A tyrosine on a helix near the end of the target chain offers a broad aromatic surface, with a glutamate one turn further along. The target is an excisionase from Pseudomonadota, and the binder is a 123-residue nanobody. All structures and outcomes here are computed, not measured.

Target sequence: MTHSEHIKVTIKKFSELTGLTENAIRQYIKKGQWKYKIHWHKAPNGRIFINAKAAYAWIEGIGA

Starting nanobody: EVQLVESGGGVVQPGGSLRLSCAASGFTDSIKGMYWYRQAAGIERELIASIFLLGTTLYVDSVKGRFTISRDNSENTMYLQMNSLRAEDTGLYYCTAARGLVNVRSGNYELYWGQGTLVTVSS

Here is the predicted structure of the unmutated complex.
């Protein structure tokens, strides 16, 4: 029913959930370690959202 | 003091099921994520399943579709439902938990480890 696979969160929220700093998260995006439309995307209003499952997988090295 | 206690291991036939439990205590902060690792004889420990605060789960391919990780956040208890067990699933299963800051760049995770619970799959 409810599933976490589609959870999208702001950078601030993902920082709270993981303990990563917002700056670290922005650097992963800036340096291309997190890929657009895979780990993150930009909403029409310009706000960045993190695909939580993809980001967690990258962090943990699971599922490539 | 921080404690992780696994239970539910045992001997089961191939195709059988087991449910492992992990109770976490002594944490003063929210646990950010909980994980199951397993270790077969002569092999390095491998991470097999993860669960995070909003319920996001991750599985390695070898257990995907057969194992289900779940968490009762109110009691800091994690479960691993293992179905369709195979001989290669035999090993010592460890519960782990992460708290505080996670530093992916340096590879420094604040992981706490349980003592392990043995799962034996044999005919």
């Amino acid at each position: 029913m409810t599933h976490s696979e589609h959870i999208k969160v702001t950078i601030k929220k993902f920082s709270e959930l993981t303990g990563l700093t917002e700056n670290a998260i922005r650097q992963y995006i800036k340096k291309g370690q997190w890929k657009y439309k895979i780990h993150w995307h930009k909403a029409p209003n310009g706000r960045i959202f993190i695909n939580a499952k993809a980001a967690y997988a990258w962090i943990e090295g699971i599922g490539a | 003091e921080v404690q992780l206690v696994e239970s539910g291991g045992g001997v089961v036939q191939p195709g059988g099921s087991l449910r492992l439990s992990c109770a976490a205590s002594g944490f003063t902060d929210s646990i950010k994520g909980m994980y199951w690792y397993r270790q077969a004889a002569g092999i390095e420990r491998e991470l097999i399943a993860s669960i995070f605060l909003l319920g996001t789960t991750l599985y390695v391919d070898s257990v995907k579709g057969r194992f289900t990780i779940s968490r009762d956040n109110s009691e800091n208890t994690m479960y691993l439902q293992m179905n369709s067990l195979r001989a290669e699933d035999t090993g010592l299963y460890y519960c782990t938990a992460a708290r505080g800051l996670v530093n992916v760049r340096s590879g420094n995770y604040e992981l706490y480890w349980g003592q392990g619970t043995l799962v034996t799959v044999s005919s």

Numbering is sequential along each chain and follows no antibody scheme. Residues belong to the binder unless assigned to the target.

Initially, Phe52, Thr56 and Leu58 of the second binding loop, CDR2, surround that tyrosine, target Tyr56, while Tyr35 of CDR1 hydrogen-bonds to the glutamate, target Glu60. Each design is built from, and compared with, the best so far, called the incumbent.

## Design 1: position 53

Taken alone, p.Leu53Met is predicted to bind about as tightly as the incumbent. Both side chains rest against target Leu17 from CDR2, suggesting that one flexible hydrophobic residue can replace another here. Leucine stays.

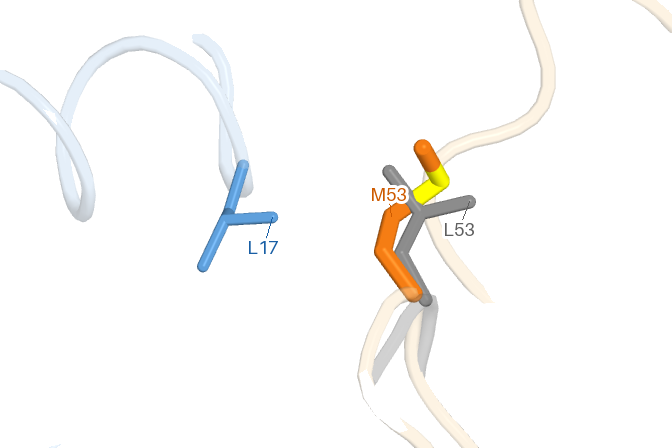
The p.Leu53Met substitution beside target Leu17, with the old side chain gray, the new one orange and the target blue. Here and below, any dashes link polar atoms that lie close in one sampled model; the description keeps to bonds found in a majority of the models.

## Design 2: position 50

For p.Ser50Met, the prediction is probably looser binding. The small CDR2 serine only grazes target Ile62, and with methionine the complex cannot be modelled reliably. Limited room is a possible cause, and serine is retained.

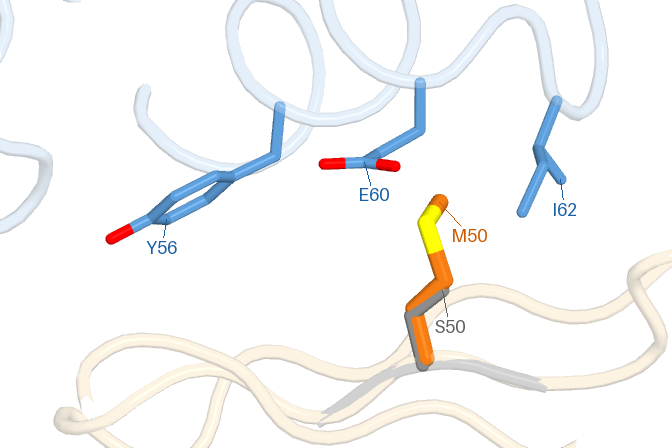
The p.Ser50Met variant laid onto the earlier pose, near target Tyr56, Glu60 and Ile62.

## Design 3: positions 58 and 105

Consider p.Leu58Tyr with p.Arg105Met: together they hurt predicted binding. In the incumbent, Leu58 lies against target Lys53, Tyr56, Ala57 and Ile62, whereas Arg105 in CDR3 has no consistent partner. A rigid ring might fit the leucine's place poorly, but the variant's placement is uncertain and neither substitution is isolated. Both are dropped.

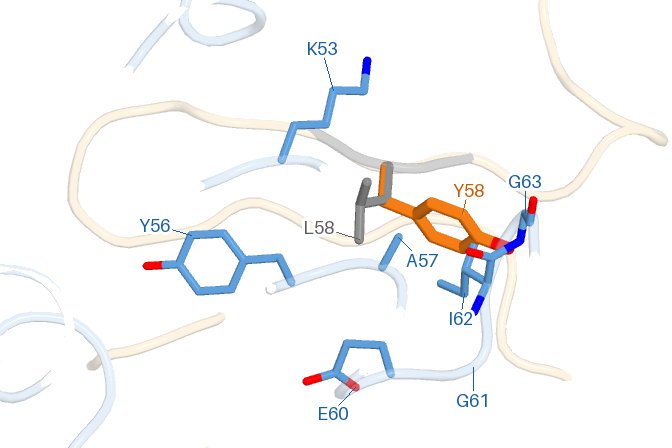
The p.Leu58Tyr substitution laid onto the earlier pose, with target residues including Lys53, Tyr56, Ala57 and Ile62.

## Design 4: position 100

The p.Gly100Asn variant seems, as modelled, to bind far more strongly, and it becomes the incumbent. Glycine in CDR3 brushes target Thr18, and asparagine lightly touches both that residue and target Gly19. Lys32 in CDR1 also gains contact with target Leu17. These modest changes do not explain so large a gain.

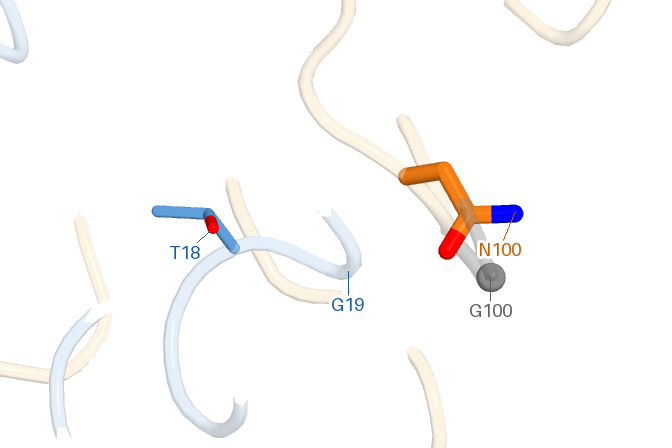
The p.Gly100Asn substitution near target Thr18 and Gly19, with the old binder laid onto the new pose.

## Design 5: position 53

Placed in the incumbent, p.Leu53Tyr shifts predicted binding very unfavorably and is set aside. Tyrosine still meets target Leu17, so no lost partner accounts for the result. Since methionine is tolerated, the difficulty may lie in the ring's rigid bulk or its polar hydroxyl.

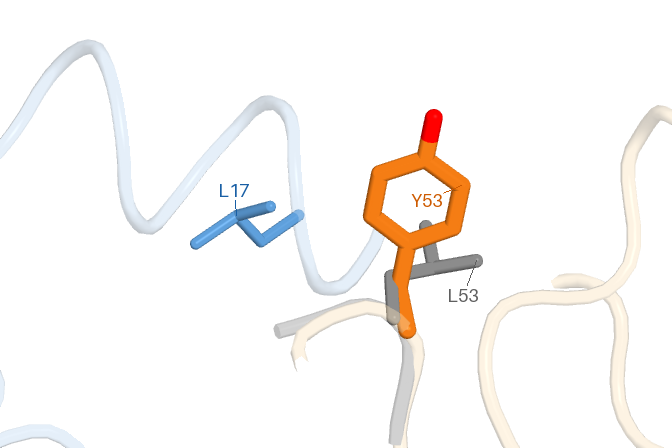
The p.Leu53Tyr substitution beside target Leu17.

## Design 6: position 101

The p.Leu101Glu variant shows greatly reduced binding in the prediction. Leu101 in CDR3 forms a backbone-to-backbone hydrogen bond with target Thr18 and nestles among target Thr18, Tyr56 and Ile59. Glutamate yields no dependable arrangement, plausibly because burying a charge in these largely nonpolar surroundings is costly. Leucine remains.

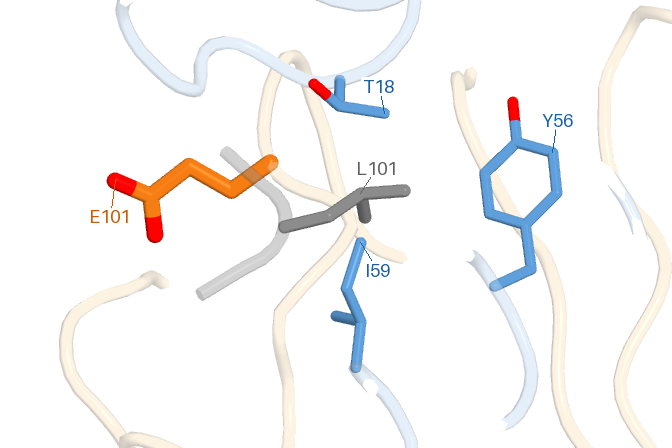
The p.Leu101Glu substitution with target Thr18, Tyr56 and Ile59.

## Design 7: position 52

On its own, p.Phe52Leu is expected to bind less tightly than the incumbent. Phenylalanine spans target Tyr56 and Glu60, whereas leucine here reaches only the tyrosine. A new backbone hydrogen bond from Thr57 to target Lys53 apparently fails to make up for the missing aromatic surface, and phenylalanine is kept.

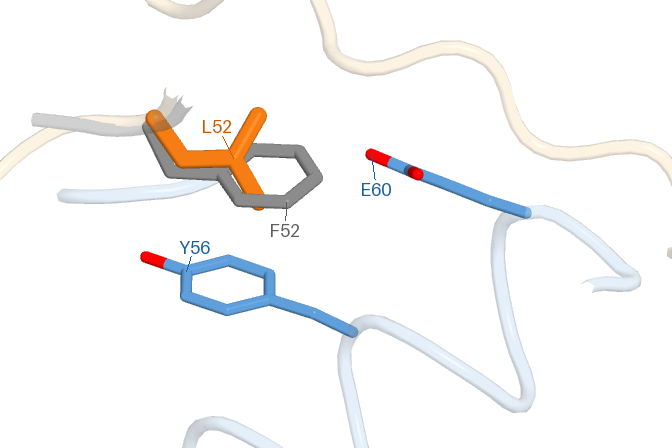
The p.Phe52Leu substitution beside target Tyr56 and Glu60.

## Design 8: position 35

With p.Tyr35Val, modelled binding is probably much looser. Tyrosine both lies against target Glu60 and hydrogen-bonds to it, while valine scarcely reaches it. The position seems to need the length and hydroxyl of tyrosine, which stays.

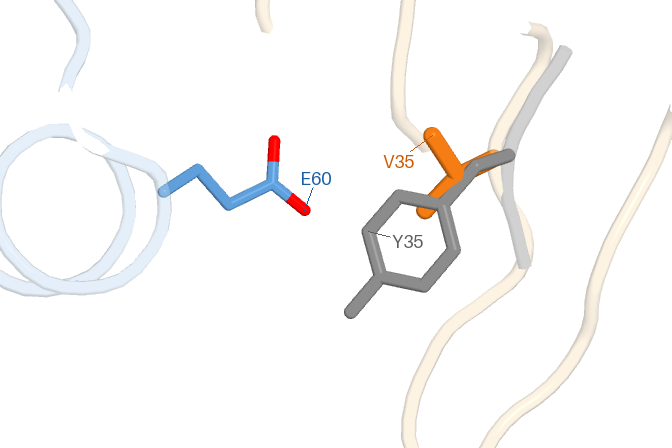
The p.Tyr35Val substitution beside target Glu60.

## Design 9: positions 32 and 52

Pairing p.Lys32Tyr with p.Phe52Val severely hurts predicted binding. In the incumbent, Lys32 runs along target Leu17, Thr18 and Gly19, and Phe52 covers target Tyr56 and Glu60. The variant has no trustworthy pose. Either patch could be disturbed, and neither substitution is adopted.

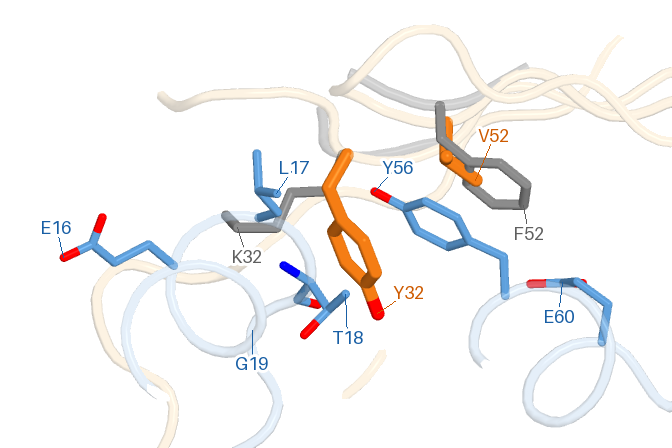
The p.Lys32Tyr and p.Phe52Val variant laid onto the earlier pose, with target Glu16 through Gly19, Tyr56 and Glu60.

## Design 10: position 54

The p.Leu54Val variant appears in the prediction to bind about as strongly as the incumbent. Valine preserves this CDR2 position's contacts with target Ile7 and Leu17, so a shorter aliphatic group seems sufficient. Elsewhere, Val104 meets target Ile59, and Arg105 leans on target Trp58 and hydrogen-bonds to its backbone, without net benefit. The incumbent stands.

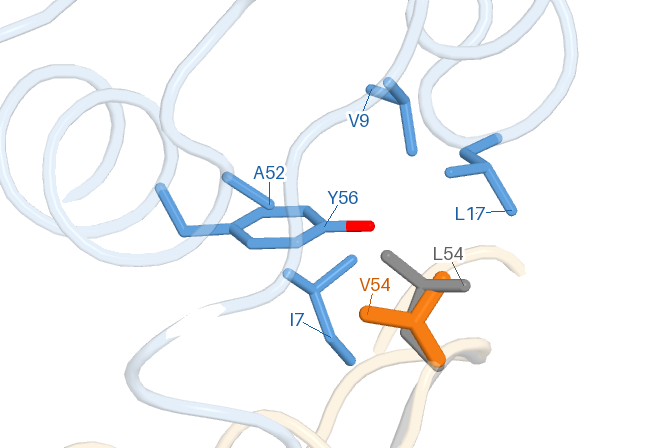
The p.Leu54Val substitution among target Ile7, Val9, Leu17, Ala52 and Tyr56.

## Design 11: position 52

Introduced into the incumbent, p.Phe52Asn shifts computed binding unfavorably and is discarded. Asparagine retains target Tyr56 but loses target Glu60. Thr56 also parts from target Tyr56, although Asn100 gains a hydrogen bond to the backbone of target Gly19. With both polar and aliphatic replacements falling short, the broad ring itself probably matters.

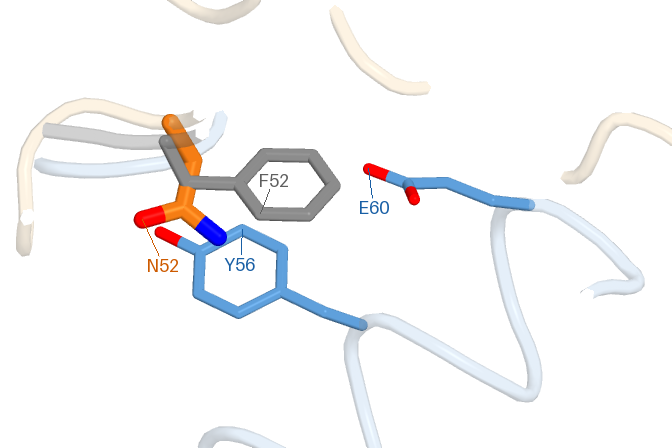
The p.Phe52Asn substitution beside target Tyr56 and Glu60.

## Design 12: position 56

The p.Thr56Ile variant shows improved predicted binding and becomes the incumbent. Isoleucine keeps threonine's contacts with target Lys53 and Tyr56 and extends to target Ile7 and Ala52. Exchanging a hydroxyl for more hydrocarbon plausibly suits this hydrophobic patch.

Val104 also meets target Ile59, and Arg105 gains packing and a backbone hydrogen bond at target Trp58. The same CDR3 contacts arise without benefit in design 10, which points to the local packing as the likelier cause.

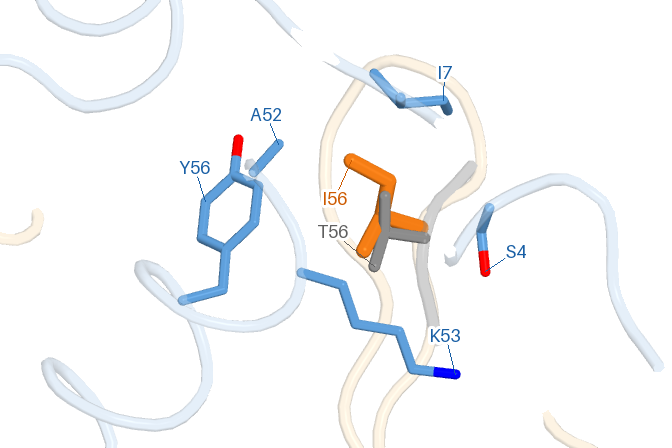
The p.Thr56Ile substitution among target Ser4, Ile7, Ala52, Lys53 and Tyr56.

## Design 13: positions 50 and 54

Taken together, p.Ser50Tyr and p.Leu54Arg are predicted to give far weaker binding, and neither is kept. Where serine has no lasting contact, tyrosine reaches target Glu60 and Ile62. Arginine holds on to target Leu17 but loses target Ile7. Leu58 gains target Ile62, while Asn100 and Val102 lose target Gly19 and Leu20, respectively. Crowding at position 50, charge at position 54, or both could be responsible.

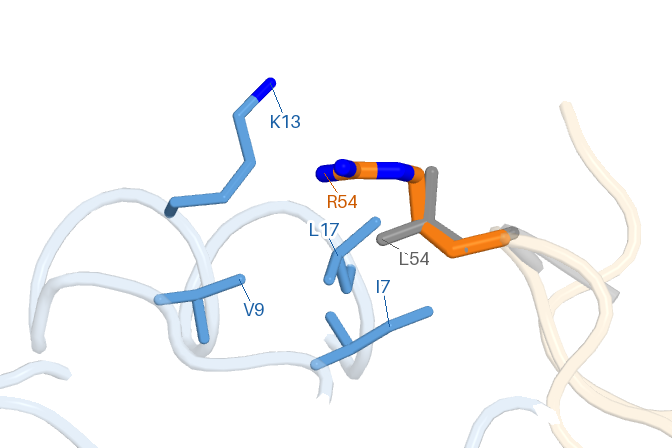
The p.Leu54Arg substitution with target Ile7, Val9, Lys13 and Leu17.

## Design 14: position 57

For p.Thr57Tyr, computed binding is probably looser. This CDR2 threonine skims target Lys53, and tyrosine adds only a glancing contact with target Thr2. In CDR3, Asn103 gains target Trp58, and Val104 trades packing against target Ile59 for a hydrogen bond between their backbones. Asn100 and Val102 lose target Gly19 and Leu20. These mixed changes offer no clear explanation, and threonine stays.

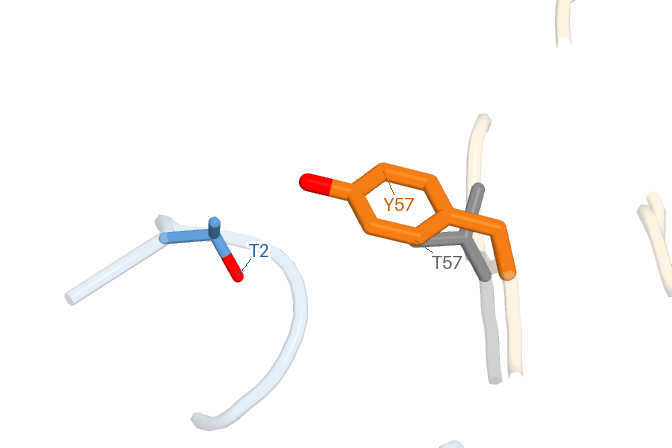
The p.Thr57Tyr substitution near target Thr2.

## Design 15: positions 100 and 109

Consider p.Asn100Gly with p.Tyr109Arg: the pair helps predicted binding and is carried forward. Tyr109 in CDR3 has no stable partner, but arginine forms a salt bridge with target Glu60. The restored glycine gives up asparagine's contact with target Gly19 and just brushes target Thr18. Lys32 regains a hydrogen bond to the backbone of target Glu16, Leu58 meets target Ile62 and Asn103 meets target Trp58, while Val102 leaves target Leu20.

Charge pairing is an attractive explanation, particularly as asparagine outperforms glycine in design 4. The background has since changed, however, and arginine is not tested alone, so the credit belongs to the pair.

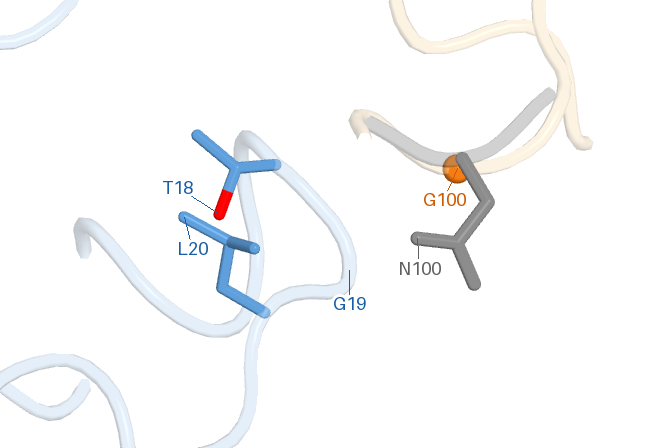
The p.Asn100Gly substitution near target Thr18, Gly19 and Leu20.

## Design 16: positions 32 and 52

The variant combining p.Lys32Val and p.Phe52Leu seems, as modelled, to bind far less strongly, and the incumbent stands. Valine loses lysine's hydrogen bond to the backbone of target Glu16 and its contact with target Thr18. Leucine this time touches both target Tyr56 and Glu60, and Ser50 gains a hydrogen bond to the latter.

Meanwhile, Leu101 and Val104 lose their backbone bonds to target Thr18 and Ile59, and Asn103 leaves target Trp58. The penalty exceeds that of p.Phe52Leu alone, suggesting a role for lysine, although the backgrounds differ.

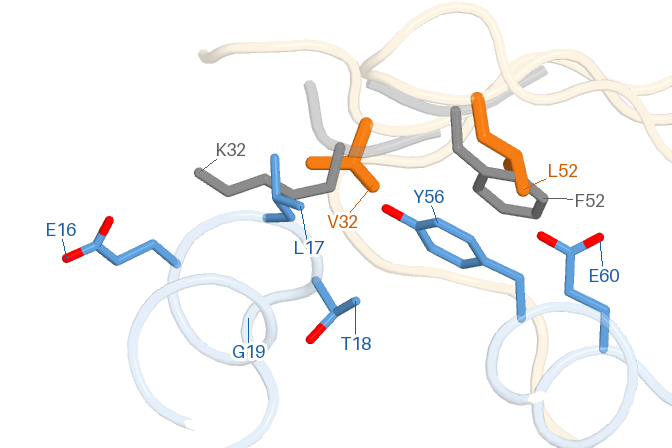
The p.Phe52Leu and p.Lys32Val substitutions with target Glu16 through Gly19, Tyr56 and Glu60.

## Design 17: positions 101 and 105

Placed in the incumbent, p.Leu101Val and p.Arg105Tyr shift predicted binding very unfavorably. Valine keeps the backbone bond to target Thr18 and the packing against target Thr18, Tyr56 and Ile59. Tyrosine still lies against target Trp58 but lacks arginine's hydrogen bond to its backbone. Framework Leu47 loses target Ile62, while Asn103 and Val104 lose packing against target Trp58 and Ile59. Either substitution might unsettle CDR3, and both are dropped.

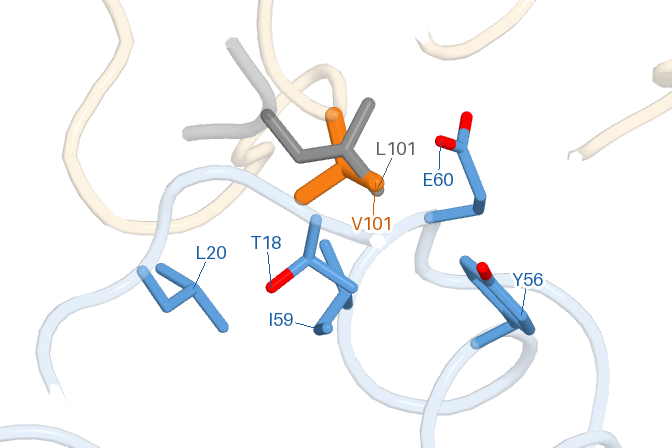
The p.Leu101Val substitution among target Thr18, Leu20, Tyr56, Ile59 and Glu60.

## What the predictions favor

Design 15 is the best overall, with far better predicted binding than the start, from which it differs only by p.Thr56Ile and p.Tyr109Arg.

Final nanobody: EVQLVESGGGVVQPGGSLRLSCAASGFTDSIKGMYWYRQAAGIERELIASIFLLGITLYVDSVKGRFTISRDNSENTMYLQMNSLRAEDTGLYYCTAARGLVNVRSGNRELYWGQGTLVTVSS

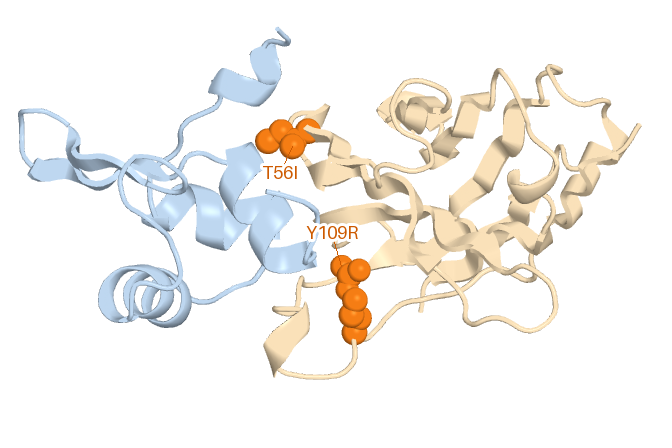
The final complex, with the target pale blue, the binder pale orange and side chains that differ from the start as orange spheres.

The predictions favor a hydrophobic cluster around target Tyr56: an aromatic ring at binder position 52, isoleucine at 56, and leucines at 58 and 101. Beside target Leu17, positions 53 and 54 suit moderately sized nonpolar residues, tolerating methionine and valine, respectively.

Polar contacts complete the preferred interface. Tyr35 hydrogen-bonds to target Glu60, and Arg109 pairs with its charge, while the long side chains of Lys32 and Arg105 reach the target backbone at Glu16 and Trp58. Support for these basic residues comes only from paired substitutions.

The predictions argue against shrinking Tyr35 or Phe52, placing an acid at 101, enlarging Ser50, or introducing tyrosine at 53 or 57. Less certainly, they also disfavor arginine at 54 and tyrosine at 58.